# Mutating a minibinder against ribosomal RNA methyltransferase H

A tryptophan, with its broad indole ring, was the most distinctive residue of the binding site on ribosomal RNA large subunit methyltransferase H from Clostridiaceae bacterium. Every structure and every effect on binding described here was a computational prediction, not a measurement.

Target sequence: MQVKLIVAGKVKEAWLRAGIAEYSKRVQPYVRLEIIEVKDAPDELPEERAKAEEGARLLAQVKPGSLTVALDLAGEEMDSPTFAGRFAKWMEEGGAQVNFLIAGSRGFSEDVLKQCQARLCMGRMTYPHQLARLIFLEQLYRACKILRNEKYHK

Starting minibinder, 87 residues: GDEYKVIRYTVRKFDKNGKLVKERPFYIFKKDLKLIDGFIKELRKLFKKRNIEMEPEEAPAEAAEKASENPFAFLLDSLHFFLLGLQ

Modelled complex:
Amino acid sequence: MQVKLIVAGKVKEAWLRAGIAEYSKRVQPYVRLEIIEVKDAPDELPEERAKAEEGARLLAQVKPGSLTVALDLAGEEMDSPTFAGRFAKWMEEGGAQVNFLIAGSRGFSEDVLKQCQARLCMGRMTYPHQLARLIFLEQLYRACKILRNEKYHK
Amino acid sequence: GDEYKVIRYTVRKFDKNGKLVKERPFYIFKKDLKLIDGFIKELRKLFKKRNIEMEPEEAPAEAAEKASENPFAFLLDSLHFFLLGLQ
Repeated sequence: MQVKLIVAGKVKEAWLRAGIAEYSKRVQPYVRLEIIEVKDAPDELPEERAKAEEGARLLAQVKPGSLTVALDLAGEEMDSPTFAGRFAKWMEEGGAQVNFLIAGSRGFSEDVLKQCQARLCMGRMTYPHQLARLIFLEQLYRACKILRNEKYHK
Repeated sequence: GDEYKVIRYTVRKFDKNGKLVKERPFYIFKKDLKLIDGFIKELRKLFKKRNIEMEPEEAPAEAAEKASENPFAFLLDSLHFFLLGLQ
């Protein structure tokens, strides 16, 4: 089973890089994880150009026909057991490969959203965009533990 | 050497009348504080907007048995439990 996490922008904070590294390591026994960072657009660019440039870079990493899910505040919100079941179904539908996209701070272009088969919301509150990677990786690890009936927390 | 010394953080949510609604302690090794202090600051900022306090406290004796080898786990669990509601 392969997961590609395709993200716009760099992680600058050392604590955030450390958290991402920790959970990237924790998922390795369950899935072949690849994290692909694409360059974000300069802050000076108008929003529509920034979205278009970042969107094109994100989509360039998506294999044609592969199942792709956008992490998006307008997407479906689900609890961890529901996400685990949905992830298993996406893996079956995607031929044992699923892509997850995280936009830069300015969001997804319409072209990116049109190419996605699903949209996932990890909570409707606004939090710093950089946290989305860490939150997603922890939720992915939790889903893997749930699917194997393994203890993760209590 | 303070590698096994522990600090306790307690997360407390209050209602609009100032009454305690939820609380949850967690324990981290003091050696890990530098690694996660940025995450603690970010969480305290997010929590403050929601009437949630996250404060350090004296750790009880033998708290080292309660501390996590993965200091990110408690912070992410607190985020999920108090803000995202996804457990």

The binder's first helix laid Phe39 against target Trp15, Leu131 and Leu134. Its third helix set Phe72 over target Ala18 and Gly19, with binder Leu76 and Leu79 meeting target Ile135. Each trial mutated the running best, initially this design.

## Trial 1: F39K and F72L

F39K with F72L came out far behind in the prediction. The variant could not be placed reliably on the target. Lysine brought charge to Phe39's nonpolar patch, while leucine removed the ring covering target Ala18 and Gly19. Either could have been responsible.

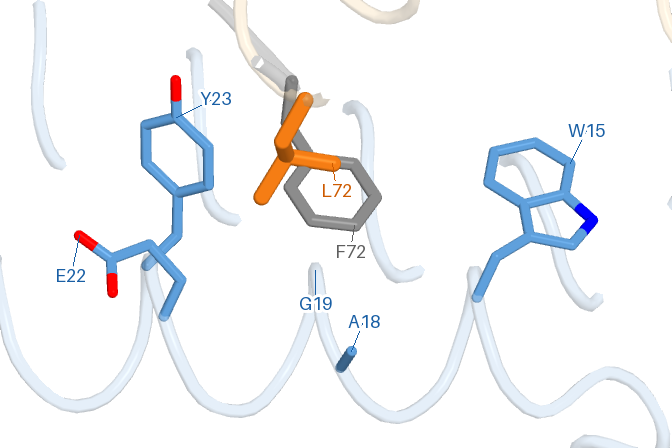
F72L near target Ala18 and Gly19, with the old side chain gray, the new one orange and target residues blue. Here and below, any dashes link polar atoms that lie close in one sampled model; the discussion ignores those that don't recur across predictions.

## Trial 2: Y4D and A73F

Y4D and A73F were predicted to boost binding, and both entered the running best. Binder loop position 4 had no lasting target contact in either form. In the third helix, Ala73 had only grazed target Tyr23, whereas Phe73 reached target Tyr152. Aromatic packing was the likelier explanation, though neither mutation was tested alone.

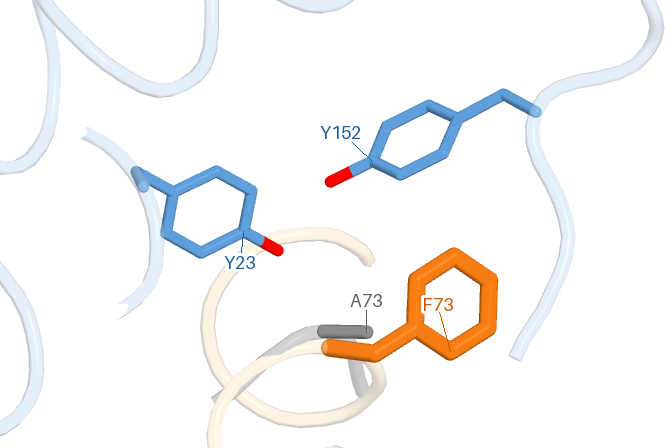
A73F beside target Tyr23 and Tyr152.

## Trial 3: E42I and F72W

E42I with F72W ranked far lower than the running best. No dependable binding arrangement emerged. Glu42, in the binder's first helix, had been resting on target Trp15. Branched isoleucine may have fitted poorly there, or tryptophan may have overfilled the space above target Ala18 and Gly19.

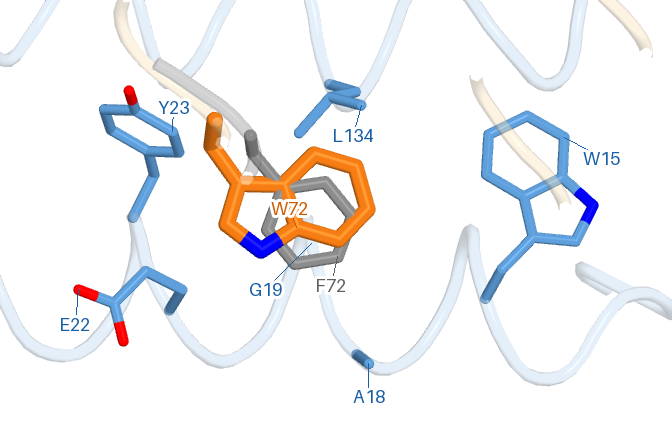
F72W among target Trp15, Ala18, Gly19 and Tyr23.

## Trial 4: N70W and L86F

The N70W and L86F variant was predicted to bind worse. Binder loop residue Asn70 had touched target Glu22 and Arg26 and hydrogen-bonded to Tyr23. Tryptophan kept target Arg26 and reached Tyr141, Tyr152 and His153, but lost that bond. Binder Phe86 settled against target Met122 and Gln139, and binder Ser68 gained a hydrogen bond to target His153. The additions perhaps failed to replace asparagine's polar fit.

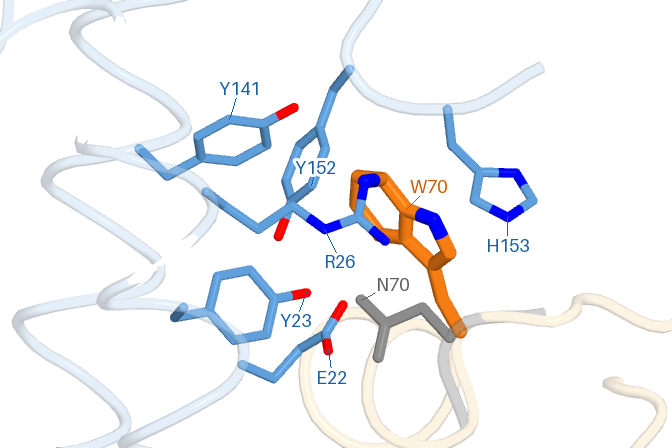
N70W with target Tyr23, Arg26, Tyr141, Tyr152 and His153.

## Trial 5: E42D and E65A

E42D plus E65A was predicted to diminish binding sharply, leaving the binder's placement uncertain. Aspartate offered a shorter chain to lay against target Trp15. Alanine removed a second-helix charge that had lightly touched target Lys154, possibly costing an electrostatic attraction.

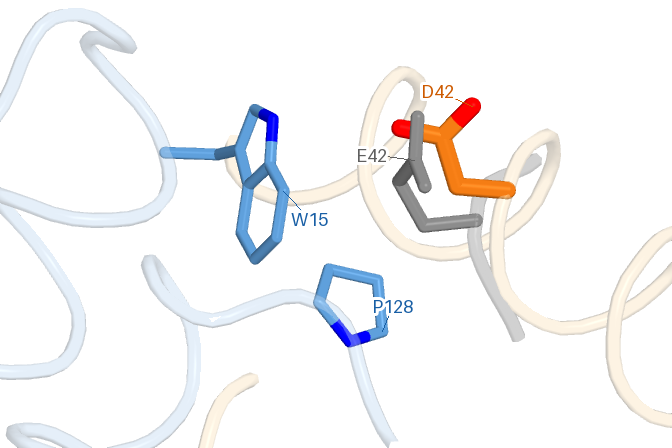
E42D, laid onto the earlier design's pose, near target Trp15 and Pro128.

## Trial 6: E42R and N70Y

E42R and N70Y fell far behind in the prediction. Without a trustworthy model of the complex, the cause stayed unclear. Arginine reversed the charge beside target Trp15, while bulky tyrosine replaced the amide bonded to target Tyr23.

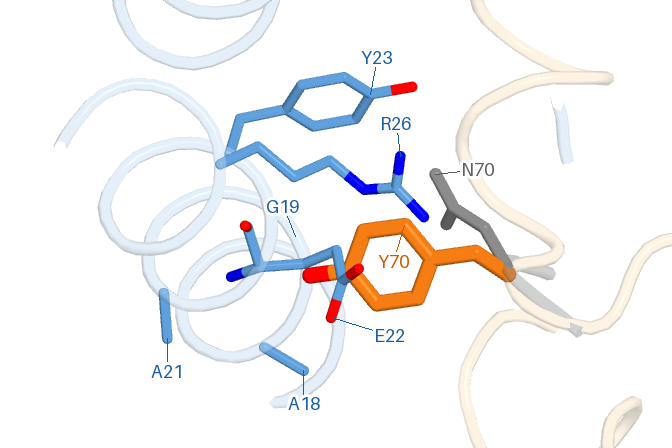
N70Y, laid onto the earlier design's pose, near target Glu22, Tyr23 and Arg26.

## Trial 7: G38E and L86H

G38E with L86H was predicted to be very harmful. In the binder's first helix, Glu38 leaned on target Trp15, which glycine had hardly reached. Binder His86 met target Asp79, replacing leucine's light contacts around Met122 and Gln139. Partly burying polar groups may have been costly, but the contacts did not explain so large a drop.

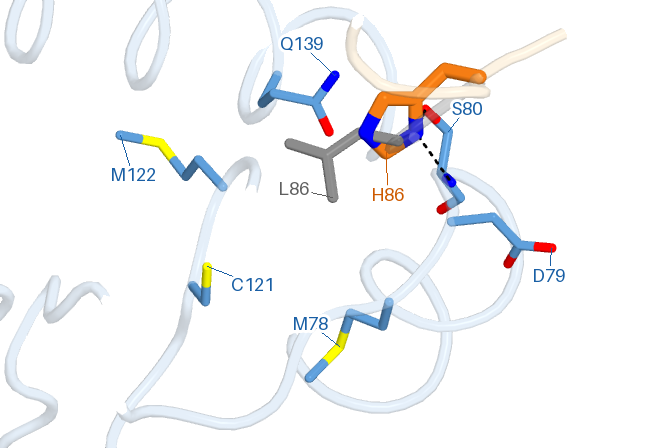
L86H among target Asp79, Met122 and Gln139.

## Trial 8: S68V and L79M

S68V and L79M ranked lower. Binder Val68 still touched target Lys154, but lacked serine's hydroxyl. Binder Met79 kept target Ile135 and added Leu131, while binder Leu35 lost target Ala18. That loss suggested a shift in how the helices sat.

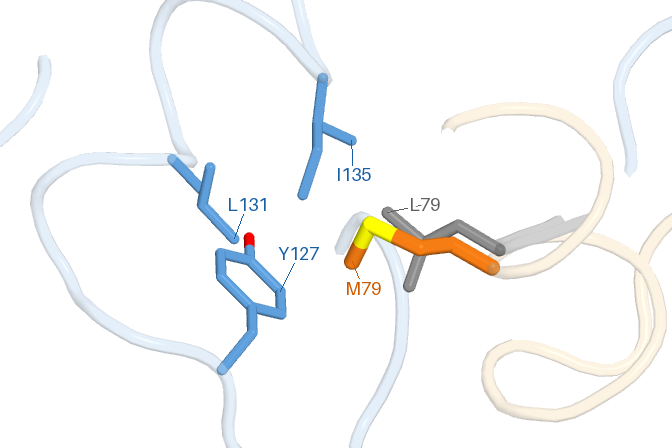
L79M near target Tyr127, Leu131 and Ile135.

## Trial 9: S68Y and F73Y

With S68Y and F73Y, predicted binding was much worse, and the binder found no convincing position. A ring may have crowded the loop where serine met target Lys154, or the added hydroxyl at binder position 73 may have disturbed packing with target Tyr152.

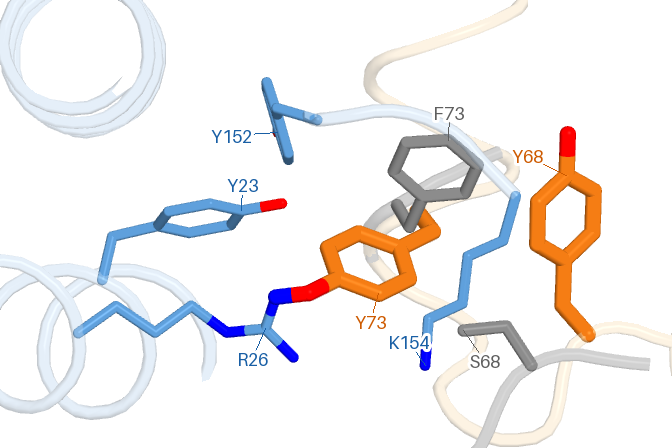
F73Y and S68Y with target Tyr23, Arg26, Tyr152 and Lys154.

## Trial 10: L35Y and R50E

L35Y and R50E, both in the first helix, ranked far lower. Binder Leu35 had rested on target Ala18, whereas tyrosine merely brushed Trp15. Binder Glu50 lay against target Met125, which arginine had only skimmed. Lost nonpolar packing or the charge reversal could have outweighed that gain.

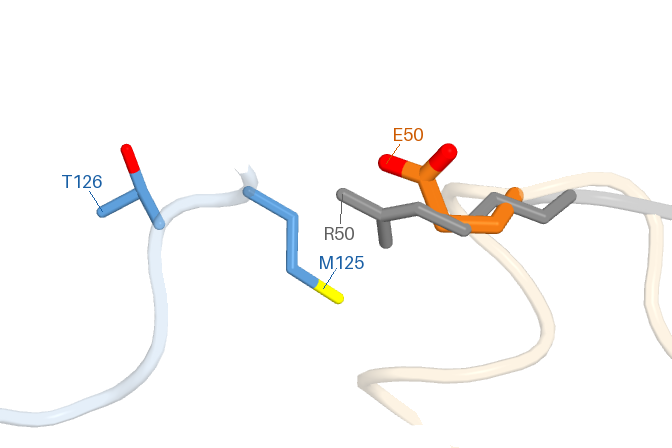
R50E beside target Met125 and Thr126.

## Trial 11: E42D and F72W

Pairing E42D with F72W was predicted to diminish binding greatly. The modelled complex was again unreliable. Reduced reach toward target Trp15 and excess bulk over Ala18 and Gly19 both remained plausible, since neither mutation ever appeared alone.

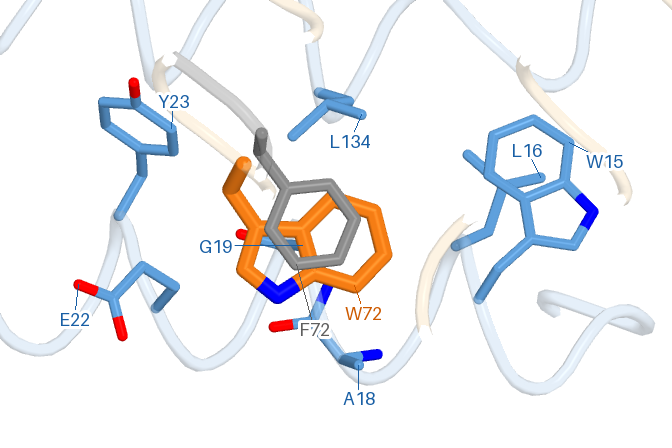
F72W, laid onto the earlier design's pose, near target Trp15, Ala18 and Gly19.

## Trial 12: F73A and L86R

F73A with L86R came out behind in the prediction. Restoring alanine gave up target Tyr152 for a faint touch on Tyr23, consistent with the ring being useful. In the binder's terminal loop, Arg86 left leucine's neighbours and only grazed target Glu77.

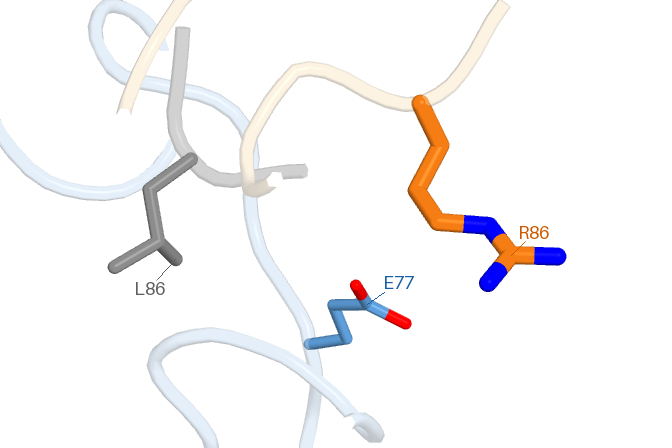
L86R near target Glu77, with the old binder laid onto the new pose.

## Trial 13: E42L and L46I

E42L and L46I came out ahead in the prediction and joined the running best. Binder Leu42 kept target Trp15 and added Leu131. A helical turn away, Ile46 retained target Pro128 but lost Tyr127. Leucine plausibly suited this nonpolar patch better than glutamate. Isoleucine at 42 had ranked far lower alongside F72W, so either shape or the partner mutations also mattered.

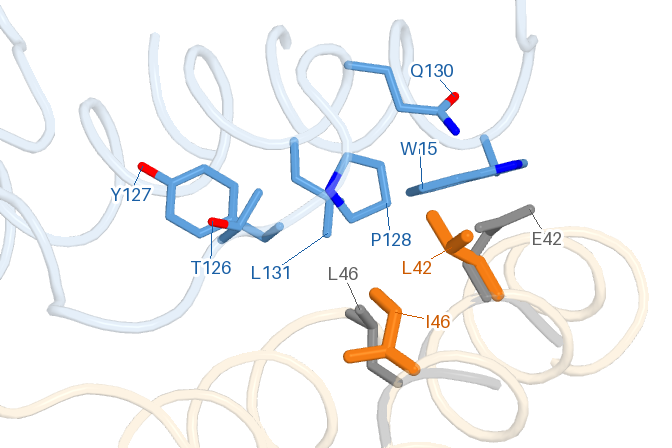
E42L and L46I with target Trp15, Tyr127, Pro128 and Leu131.

## Trial 14: F73S and L86N

F73S plus L86N was predicted to be harmful. In the running best, Phe73 lay against target Tyr152 and His153, and Leu86 against target Met122 and Gln139. Serine only skimmed target Tyr23 and Lys154, while asparagine moved to Asp79. Binder Leu42 gained target Pro128, but binder Leu84 lost target Ile135. Overall, nonpolar packing probably suffered.

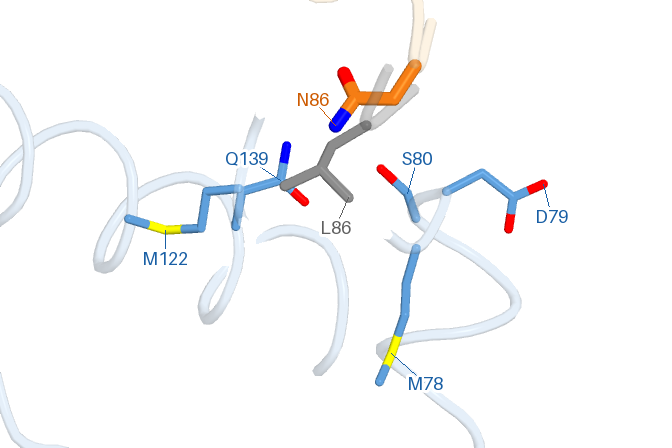
L86N among target Asp79, Met122 and Gln139.

## Trial 15: F73A and L86R

F73A and L86R, repeated on the newer running best, ranked far lower. Alanine again surrendered the aromatic packing, and arginine held no stable contact. Binder Arg50 also lost its hydrogen bond to the target Thr126 backbone, and binder Leu84 left target Ile135, perhaps explaining the larger drop.

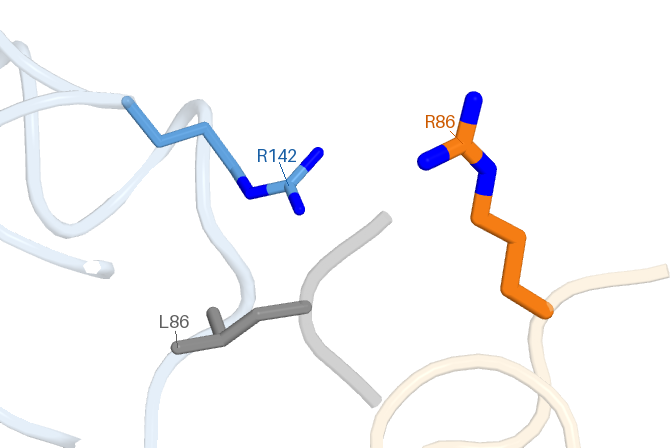
L86R near target Arg142, with the old binder laid onto the new pose.

## Trial 16: F74S and L86M

The F74S and L86M variant was predicted to bind better and became the running best. In the third helix, Ser74 dropped phenylalanine's faint contact with target His153, while binder Met86 only brushed the area around target Met122 and Gln139. Elsewhere, binder Ser68 nestled against target Lys154 and hydrogen-bonded to its backbone, binder Phe73 exchanged target His153 for Lys154, and binder His80 lost its packing against target Gln139. The benefit may therefore have been indirect.

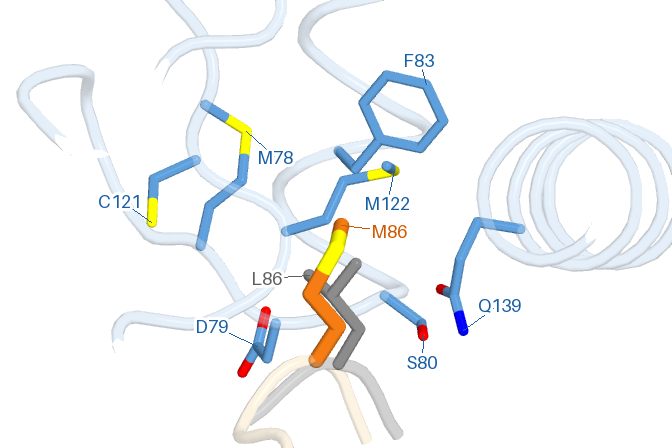
L86M among target Met78, Asp79, Ser80, Met122 and Gln139.

## The final design

The overall best carried Y4D, E42L, L46I, A73F, F74S and L86M. It ranked far higher than the start, and its interface was predicted with confidence.

Final sequence: GDEDKVIRYTVRKFDKNGKLVKERPFYIFKKDLKLIDGFIKLLRKIFKKRNIEMEPEEAPAEAAEKASENPFFSLLDSLHFFLLGMQ

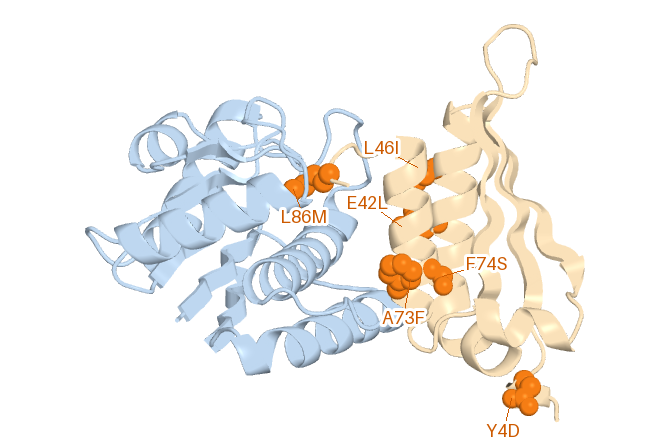
The final complex, with the target pale blue, the binder pale orange and side chains changed from the start as orange spheres.

## What this target wanted from a binder

The predictions favored a nonpolar face on the binder's first helix: Phe39 and Leu42 against target Trp15 and Leu131, and Ile46 against target Pro128. On the third helix they favored phenylalanines at 72, over target Ala18 and Gly19, and at 73, against target Tyr152 and Lys154. Binder leucines 76, 79 and 84 covered the surface around target Tyr23, Tyr127, Leu134 and Ile135.

Polar binder residues supplied hydrogen bonds: Asn70 to target Tyr23, and Arg50 and Ser68 to the backbones of target Thr126 and Lys154, respectively.

The predictions disfavored designs with charge at binder positions 38, 39 or 42, glutamate at 50, added rings at 35, 68 or 70, or replacements for Phe72 and Phe73. At 86, they preferred leucine or methionine to aromatic or polar side chains. Because the mutations came in pairs, each single-position preference remained an inference.